# Designing a Minibinder for Cytochrome c-551

Cytochrome c-551 is a small electron-transfer protein, here from bacteria of the Pseudomonadota. The binding site consists mostly of loops, beside a short helical stretch.

Target sequence: MNKAMAVLLAAGLLAQAPAFASSAEDLFKAKACVACHTLDKKLVGPAFHDVAKKYGDQSDGVAHVMHSIRKGSQGVWGAMPMPPNAVSEDEAKTLAEWIVTLK

Starting minibinder, 77 residues: SEALRREDLAIFKAFLIDLGKLIRAHPDSEEIQAFLADIEKDFGAFFARPGGVDRAEFTALHARHRARLAELKRKNQ

Predicted starting complex, target first:
Amino acid sequence: MNKAMAVLLAAGLLAQAPAFASSAEDLFKAKACVACHTLDKKLVGPAFHDVAKKYGDQSDGVAHVMHSIRKGSQGVWGAMPMPPNAVSEDEAKTLAEWIVTLK
Amino acid sequence: SEALRREDLAIFKAFLIDLGKLIRAHPDSEEIQAFLADIEKDFGAFFARPGGVDRAEFTALHARHRARLAELKRKNQ
């Protein structure tokens, strides 16, 4: 058995964990979410801690937040709507998975 | 009445982004907070209406608030 195969498998396992958090925070800035949202205080939109409290324990919570990001929302957080955001399905999933953890 | 178009929503999003930046830059401004309250009241009432939105009325309302935002941005440079 070739020792090179075992080294490649170990390297692959170590690379997986940090990319998700960094990717979501990069999207938060790049897609201008930071203009209307903070983690702990309402600005134009709700604080992400409040979003995570509402959806973080729901089995479909990620799907709800993804839908709000891609299609917009109104009436959930007050009368001011959030317009649709120009993000891919994968980008919306990355953001939503991060947001629901921010209790 | 004519419904909102995709480009109307894009302009509205750009307006909300600029508003957010202004609020973040001036967190203690009573004038900017009053402007946010006016926006929430006017657009909240508008989007709460049953039967959908009138594009002409939205455009007029939005143009007034965009003009006010531009004025506040100049004032707070």

The binder's first helix lies against target residues A32, A35, L43, V44, P83 and P84, with hydrogen bonds to N85 and the V34 backbone. Its second helix meets the target's K42, M80 and P81.

All structures and outcomes here are computed, and none comes from an assay. Each mutant is built from the best design so far, called the baseline, and replaces it only by ranking better. Mutations are always in the binder.

## 1. Position 17

Changing I to V at position 17 leaves the ranking about the same. Both side chains rest against the target's A32 and A35, so the extra carbon of isoleucine appears dispensable. The baseline keeps I17.

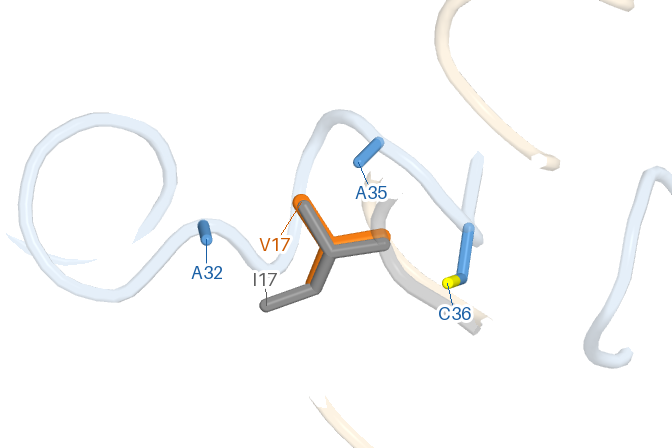
I to V at position 17, with the old side chain in gray, the new one in orange and target residues A32, A35 and C36 in blue. Each close-up shows one of several predicted models, with close polar atoms joined by dashes; the text follows the consensus of the predictions, so the two can differ.

## 2. Position 16

The mutation of L to F at position 16 is strongly disfavored by the calculation. Leucine sits against the target's P83, whereas the mutant cannot be placed reliably. A rigid aromatic ring may fit this spot poorly.

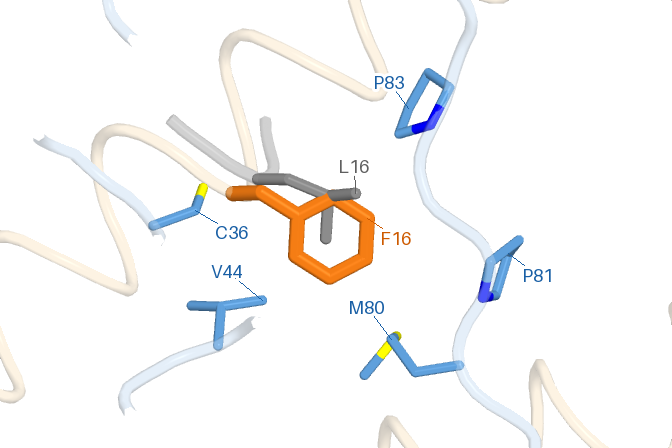
L to F at position 16, with target residues V44, M80 and P83.

## 3. Position 39

With I to E at position 39, the mutant scores below the baseline. Isoleucine packs against the target's M80, but glutamate hardly reaches it. A carboxylate is probably a poor partner for methionine, and a new contact between binder F12 and target P81 does not compensate.

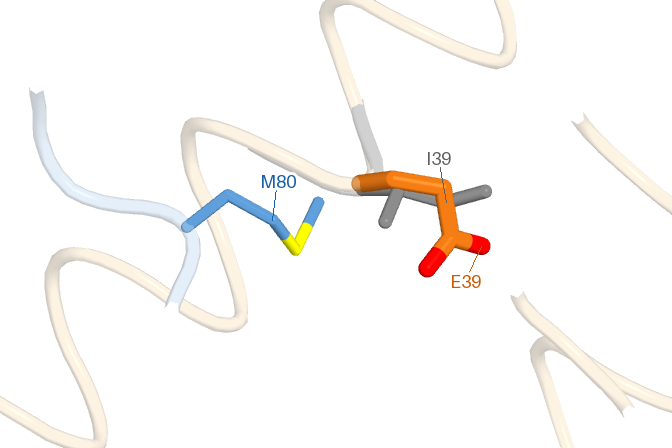
I to E at position 39, beside the target's M80.

## 4. Positions 16 and 40

Combining L to R at position 16 with E to F at position 40 ranks far worse. No dependable binding arrangement emerges. One mutation brings charge to a nonpolar contact with target P83, and the other removes the acid that pairs with target K42. Either could be responsible.

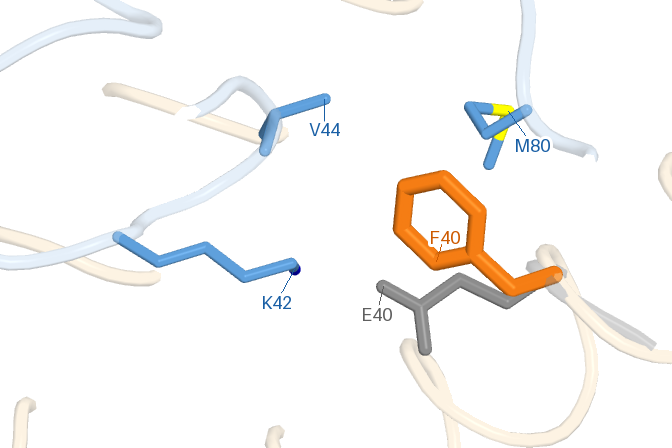
E to F at position 40, overlaid on the earlier design's pose, with target residues K42, V44 and M80.

## 5. Position 23

The predicted effect of I to L at position 23 is positive. Isoleucine only grazes the target's L43 and V44, while leucine settles against L43. Moving the branch one carbon farther from the backbone seems to improve the fit without adding volume. L23 enters the baseline.

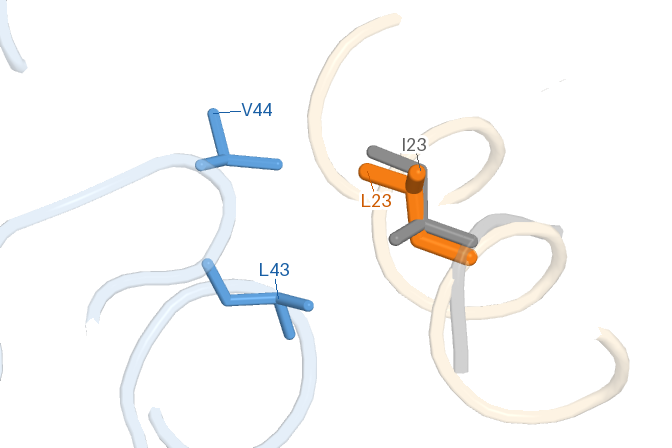
I to L at position 23, with the target's L43 and V44.

## 6. Position 17

A mutant with I to W at position 17 scores far below the baseline. Tryptophan keeps the contact with target A35 but loses A32, and binder L16 parts from target M80. The large ring may disturb how the helix sits.

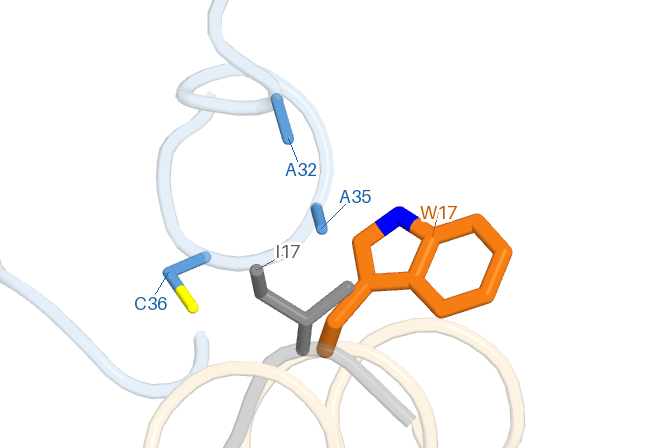
I to W at position 17, near target residues A32, A35 and C36.

## 7. Position 16

Changing L to V at position 16 has a strongly negative predicted effect. In this baseline, leucine spans the target's M80 and P83, whereas valine meets target V44 instead. Although binder F12 now touches M80, the shorter side chain seems unable to fill leucine's place.

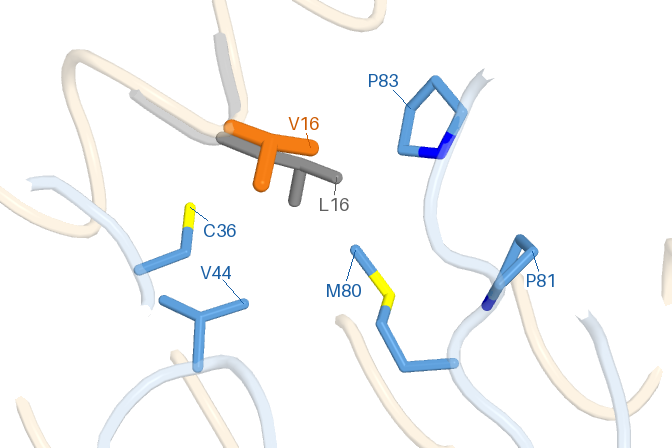
L to V at position 16, among the target's V44, M80 and P83.

## 8. Positions 16 and 24

Together, L to I at position 16 and R to K at position 24 rank far worse. Isoleucine holds target M80 but loses P83. Lysine preserves the hydrogen bond to the target's V34 backbone and the packing against L43, but loses A35. Both mutations look conservative, and this mutant alone cannot separate their effects.

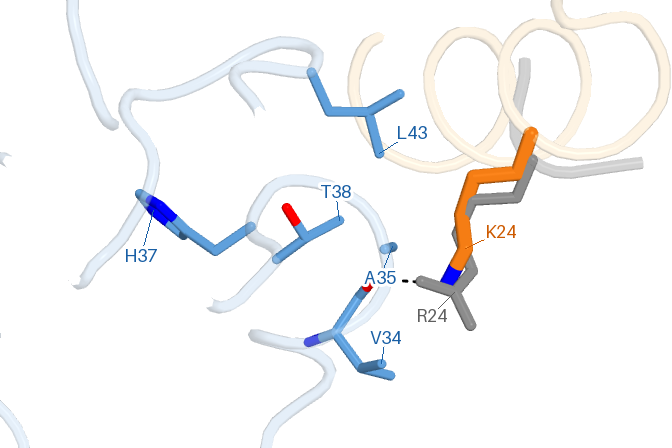
R to K at position 24, with target residues V34, A35 and L43.

## 9. Position 12

The calculation favors F to L at position 12. Phenylalanine touches the target's P81 and P83, and leucine keeps only P83, but binder L16 now also reaches target V44. The smaller residue may let the helix settle more snugly. L12 joins L23 in the baseline.

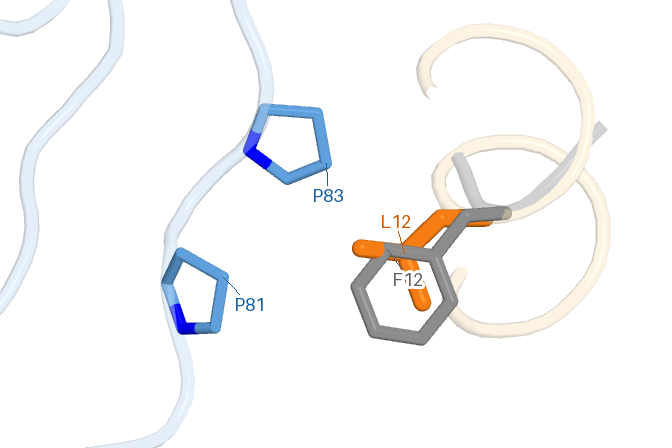
F to L at position 12, beside the target's P81 and P83.

## 10. Position 47

With F to L at position 47, the design ranks worse. Leucine still meets target P81 and packs against Q74, but the backbone hydrogen bond to Q74 disappears. That loss may matter, as may the loss of an aromatic face, which often suits proline.

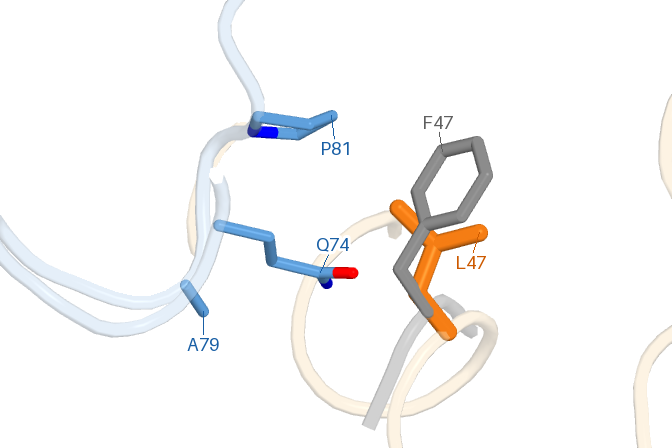
F to L at position 47, with target residues Q74, A79 and P81.

## 11. Position 24

On its own, R to K at position 24 scores about level with the baseline. Both long, basic side chains donate a hydrogen bond to the target's V34 backbone and lie against its L43. This points to isoleucine at position 16 as the main liability in mutant 8, although the baseline has since changed. The binder retains R24.

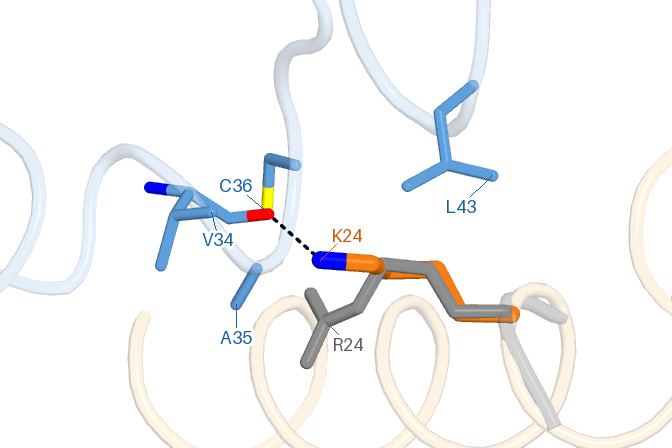
R to K at position 24, near the target's V34, A35, C36 and L43.

## 12. Positions 16 and 47

The pairing of L to W at position 16 and F to I at position 47 is strongly disfavored. Tryptophan keeps leucine's target partners and adds P81, including a hydrogen bond to its backbone. Isoleucine trades target Q74 and P81 for A79. Binder L9, L36 and F43 gain contacts, while L12 loses target P83. The interface appears rearranged, and its added contacts do not explain the outcome.

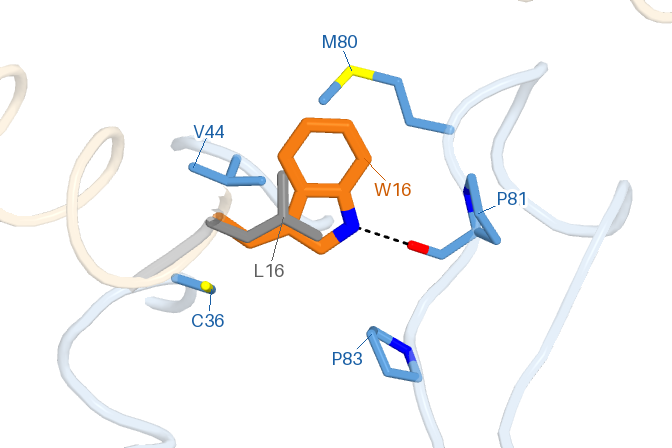
L to W at position 16, with target residues V44, M80, P81 and P83.

## 13. Position 40

Mutating E to V at position 40 puts the design far below the baseline. The salt bridge to target K42 vanishes, and valine merely brushes target M80. Binder L19 also loses target V44, though binder R24 gains packing against target V34. The charge pair is probably the important loss.

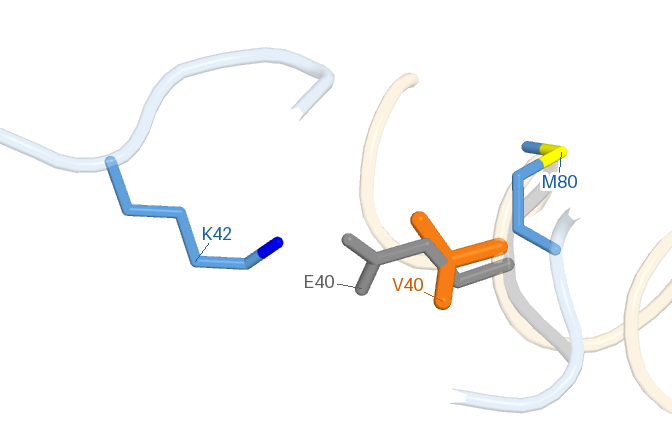
E to V at position 40, beside the target's K42 and M80.

## 14. Positions 24 and 47

For R to V at position 24 with F to L at position 47, the predicted effect is negative. Packing against target L43 and P81 survives, but the hydrogen bonds to target V34 and Q74 do not. Since the mutation at 47 is disfavored alone, the cost of valine remains uncertain.

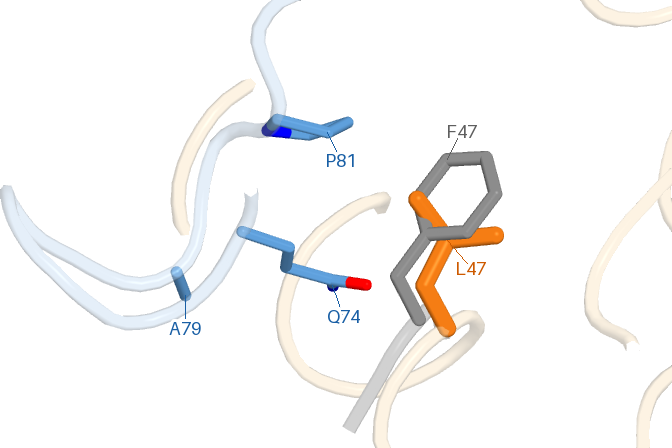
F to L at position 47, near the target's Q74, A79 and P81.

## 15. Position 39

The change of I to F at position 39 is computed to be highly unfavorable. Either residue contacts target M80, but binder L19 loses target V44 in the mutant. The ring's bulk may shift the binder, though the contacts explain little of so large an effect.

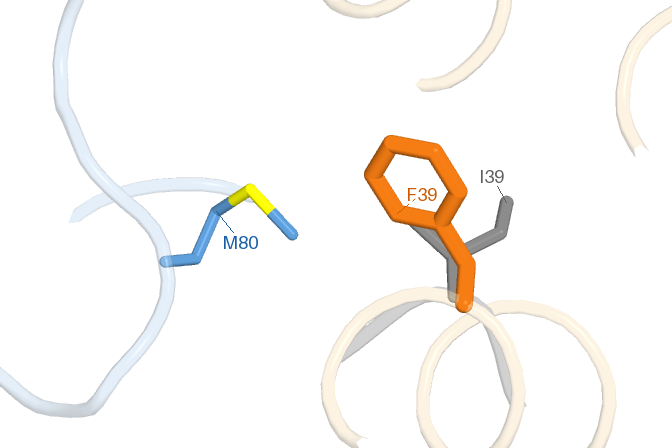
I to F at position 39, with target residue M80.

## 16. Positions 21 and 23

A mutant carrying K to E at position 21 and L to F at position 23 ranks far worse. Position 21 still only skims target A35, position 23 still meets target L43, and binder R24 gains packing against target V34. These contacts do not account for the result, which could reflect the charge reversal, the larger ring or both.

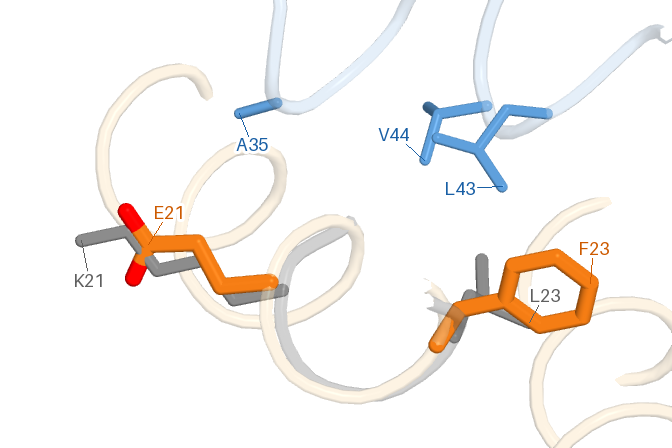
L to F at position 23 and K to E at position 21, with target residues A35, L43 and V44.

## 17. Positions 39 and 44

Introducing I to S at position 39 and G to L at position 44 gives a mutant that scores above the baseline. Serine maintains contact with target M80. Glycine scarcely touches the target's A79 and M80, whereas leucine lies against its G78.

Elsewhere, binder R24 adds packing against target V34 and a hydrogen bond to the target's H37 backbone. Binder E40 reaches target A79, while binder F47 loses its hydrogen bond to target Q74. Trimming one side chain and extending another may reseat the binder, but neither mutation can be credited alone. Both pass into the baseline.

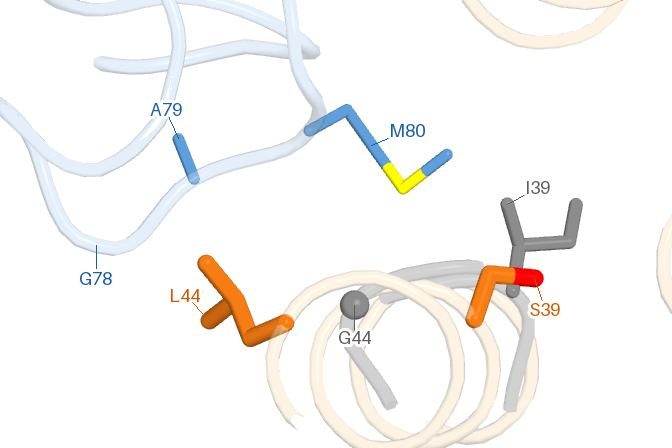
G to L at position 44 and I to S at position 39, with the target's G78, A79 and M80.

## 18. Positions 40 and 43

The combination of E to Y at position 40 and F to I at position 43 is strongly disfavored. In the baseline both residues touch target M80, and E40 pairs with target K42. The mutant's placement is too uncertain to interpret, although losing the salt bridge is a plausible contributor, as in mutant 13.

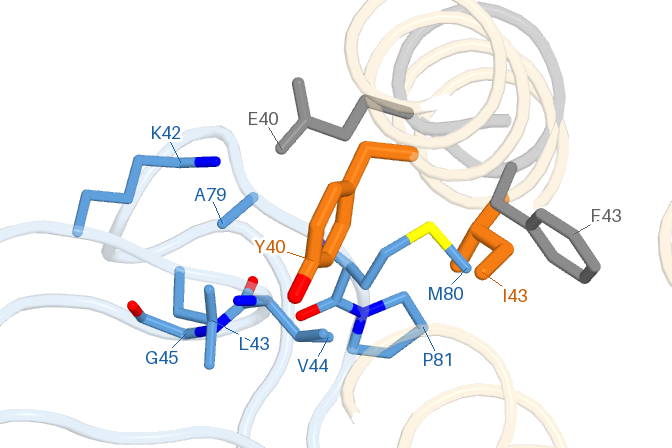
E to Y at position 40 and F to I at position 43, overlaid on the earlier design's pose, with target residues including K42, A79 and M80.

## The final design

Mutant 17 is the best design overall and ranks far better than the start, with a confidently predicted interface. It carries F to L at position 12, I to L at position 23, I to S at position 39 and G to L at position 44.

Final sequence: SEALRREDLAILKAFLIDLGKLLRAHPDSEEIQAFLADSEKDFLAFFARPGGVDRAEFTALHARHRARLAELKRKNQ

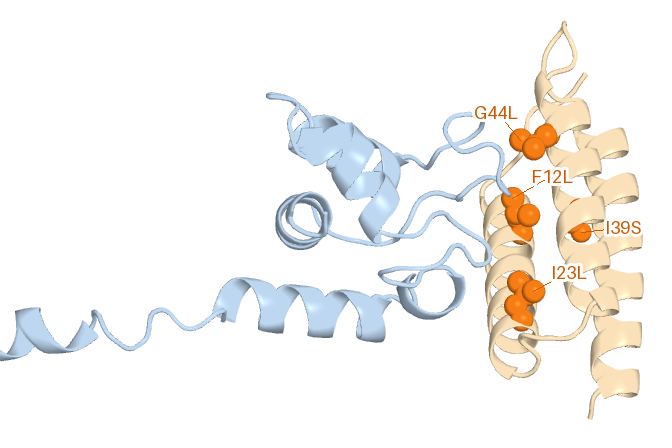
The final complex, with the target in pale blue, the binder in pale orange and side chains that differ from the start as orange spheres.

## What this target wants from a binder

On the binder's first helix, the predictions favor medium-sized aliphatic side chains. L16 lies against target V44, M80 and P83, and every mutant that replaces it ranks far worse. Leucine is also preferred at position 12, against target P83, and at 23, against target L43. Position 17 accepts isoleucine or valine. Position 24 accepts arginine or lysine, either of which can hydrogen-bond to the target's V34 backbone.

On the second helix, the predictions favor glutamate at 40 opposite target K42, and phenylalanine at 47 against target P81. Binder S39 and L44 are favored as a pair along the target's G78 to M80 loop, where binder F43 also packs.

The calculations argue against tryptophan at 17, glutamate or phenylalanine at 39, and removing the acid at 40. Every mutant that introduces an aromatic ring ranks far worse, though several carry a second mutation. Predicted binding at this site seems to depend more on side-chain shape and a well-placed charge than on added bulk.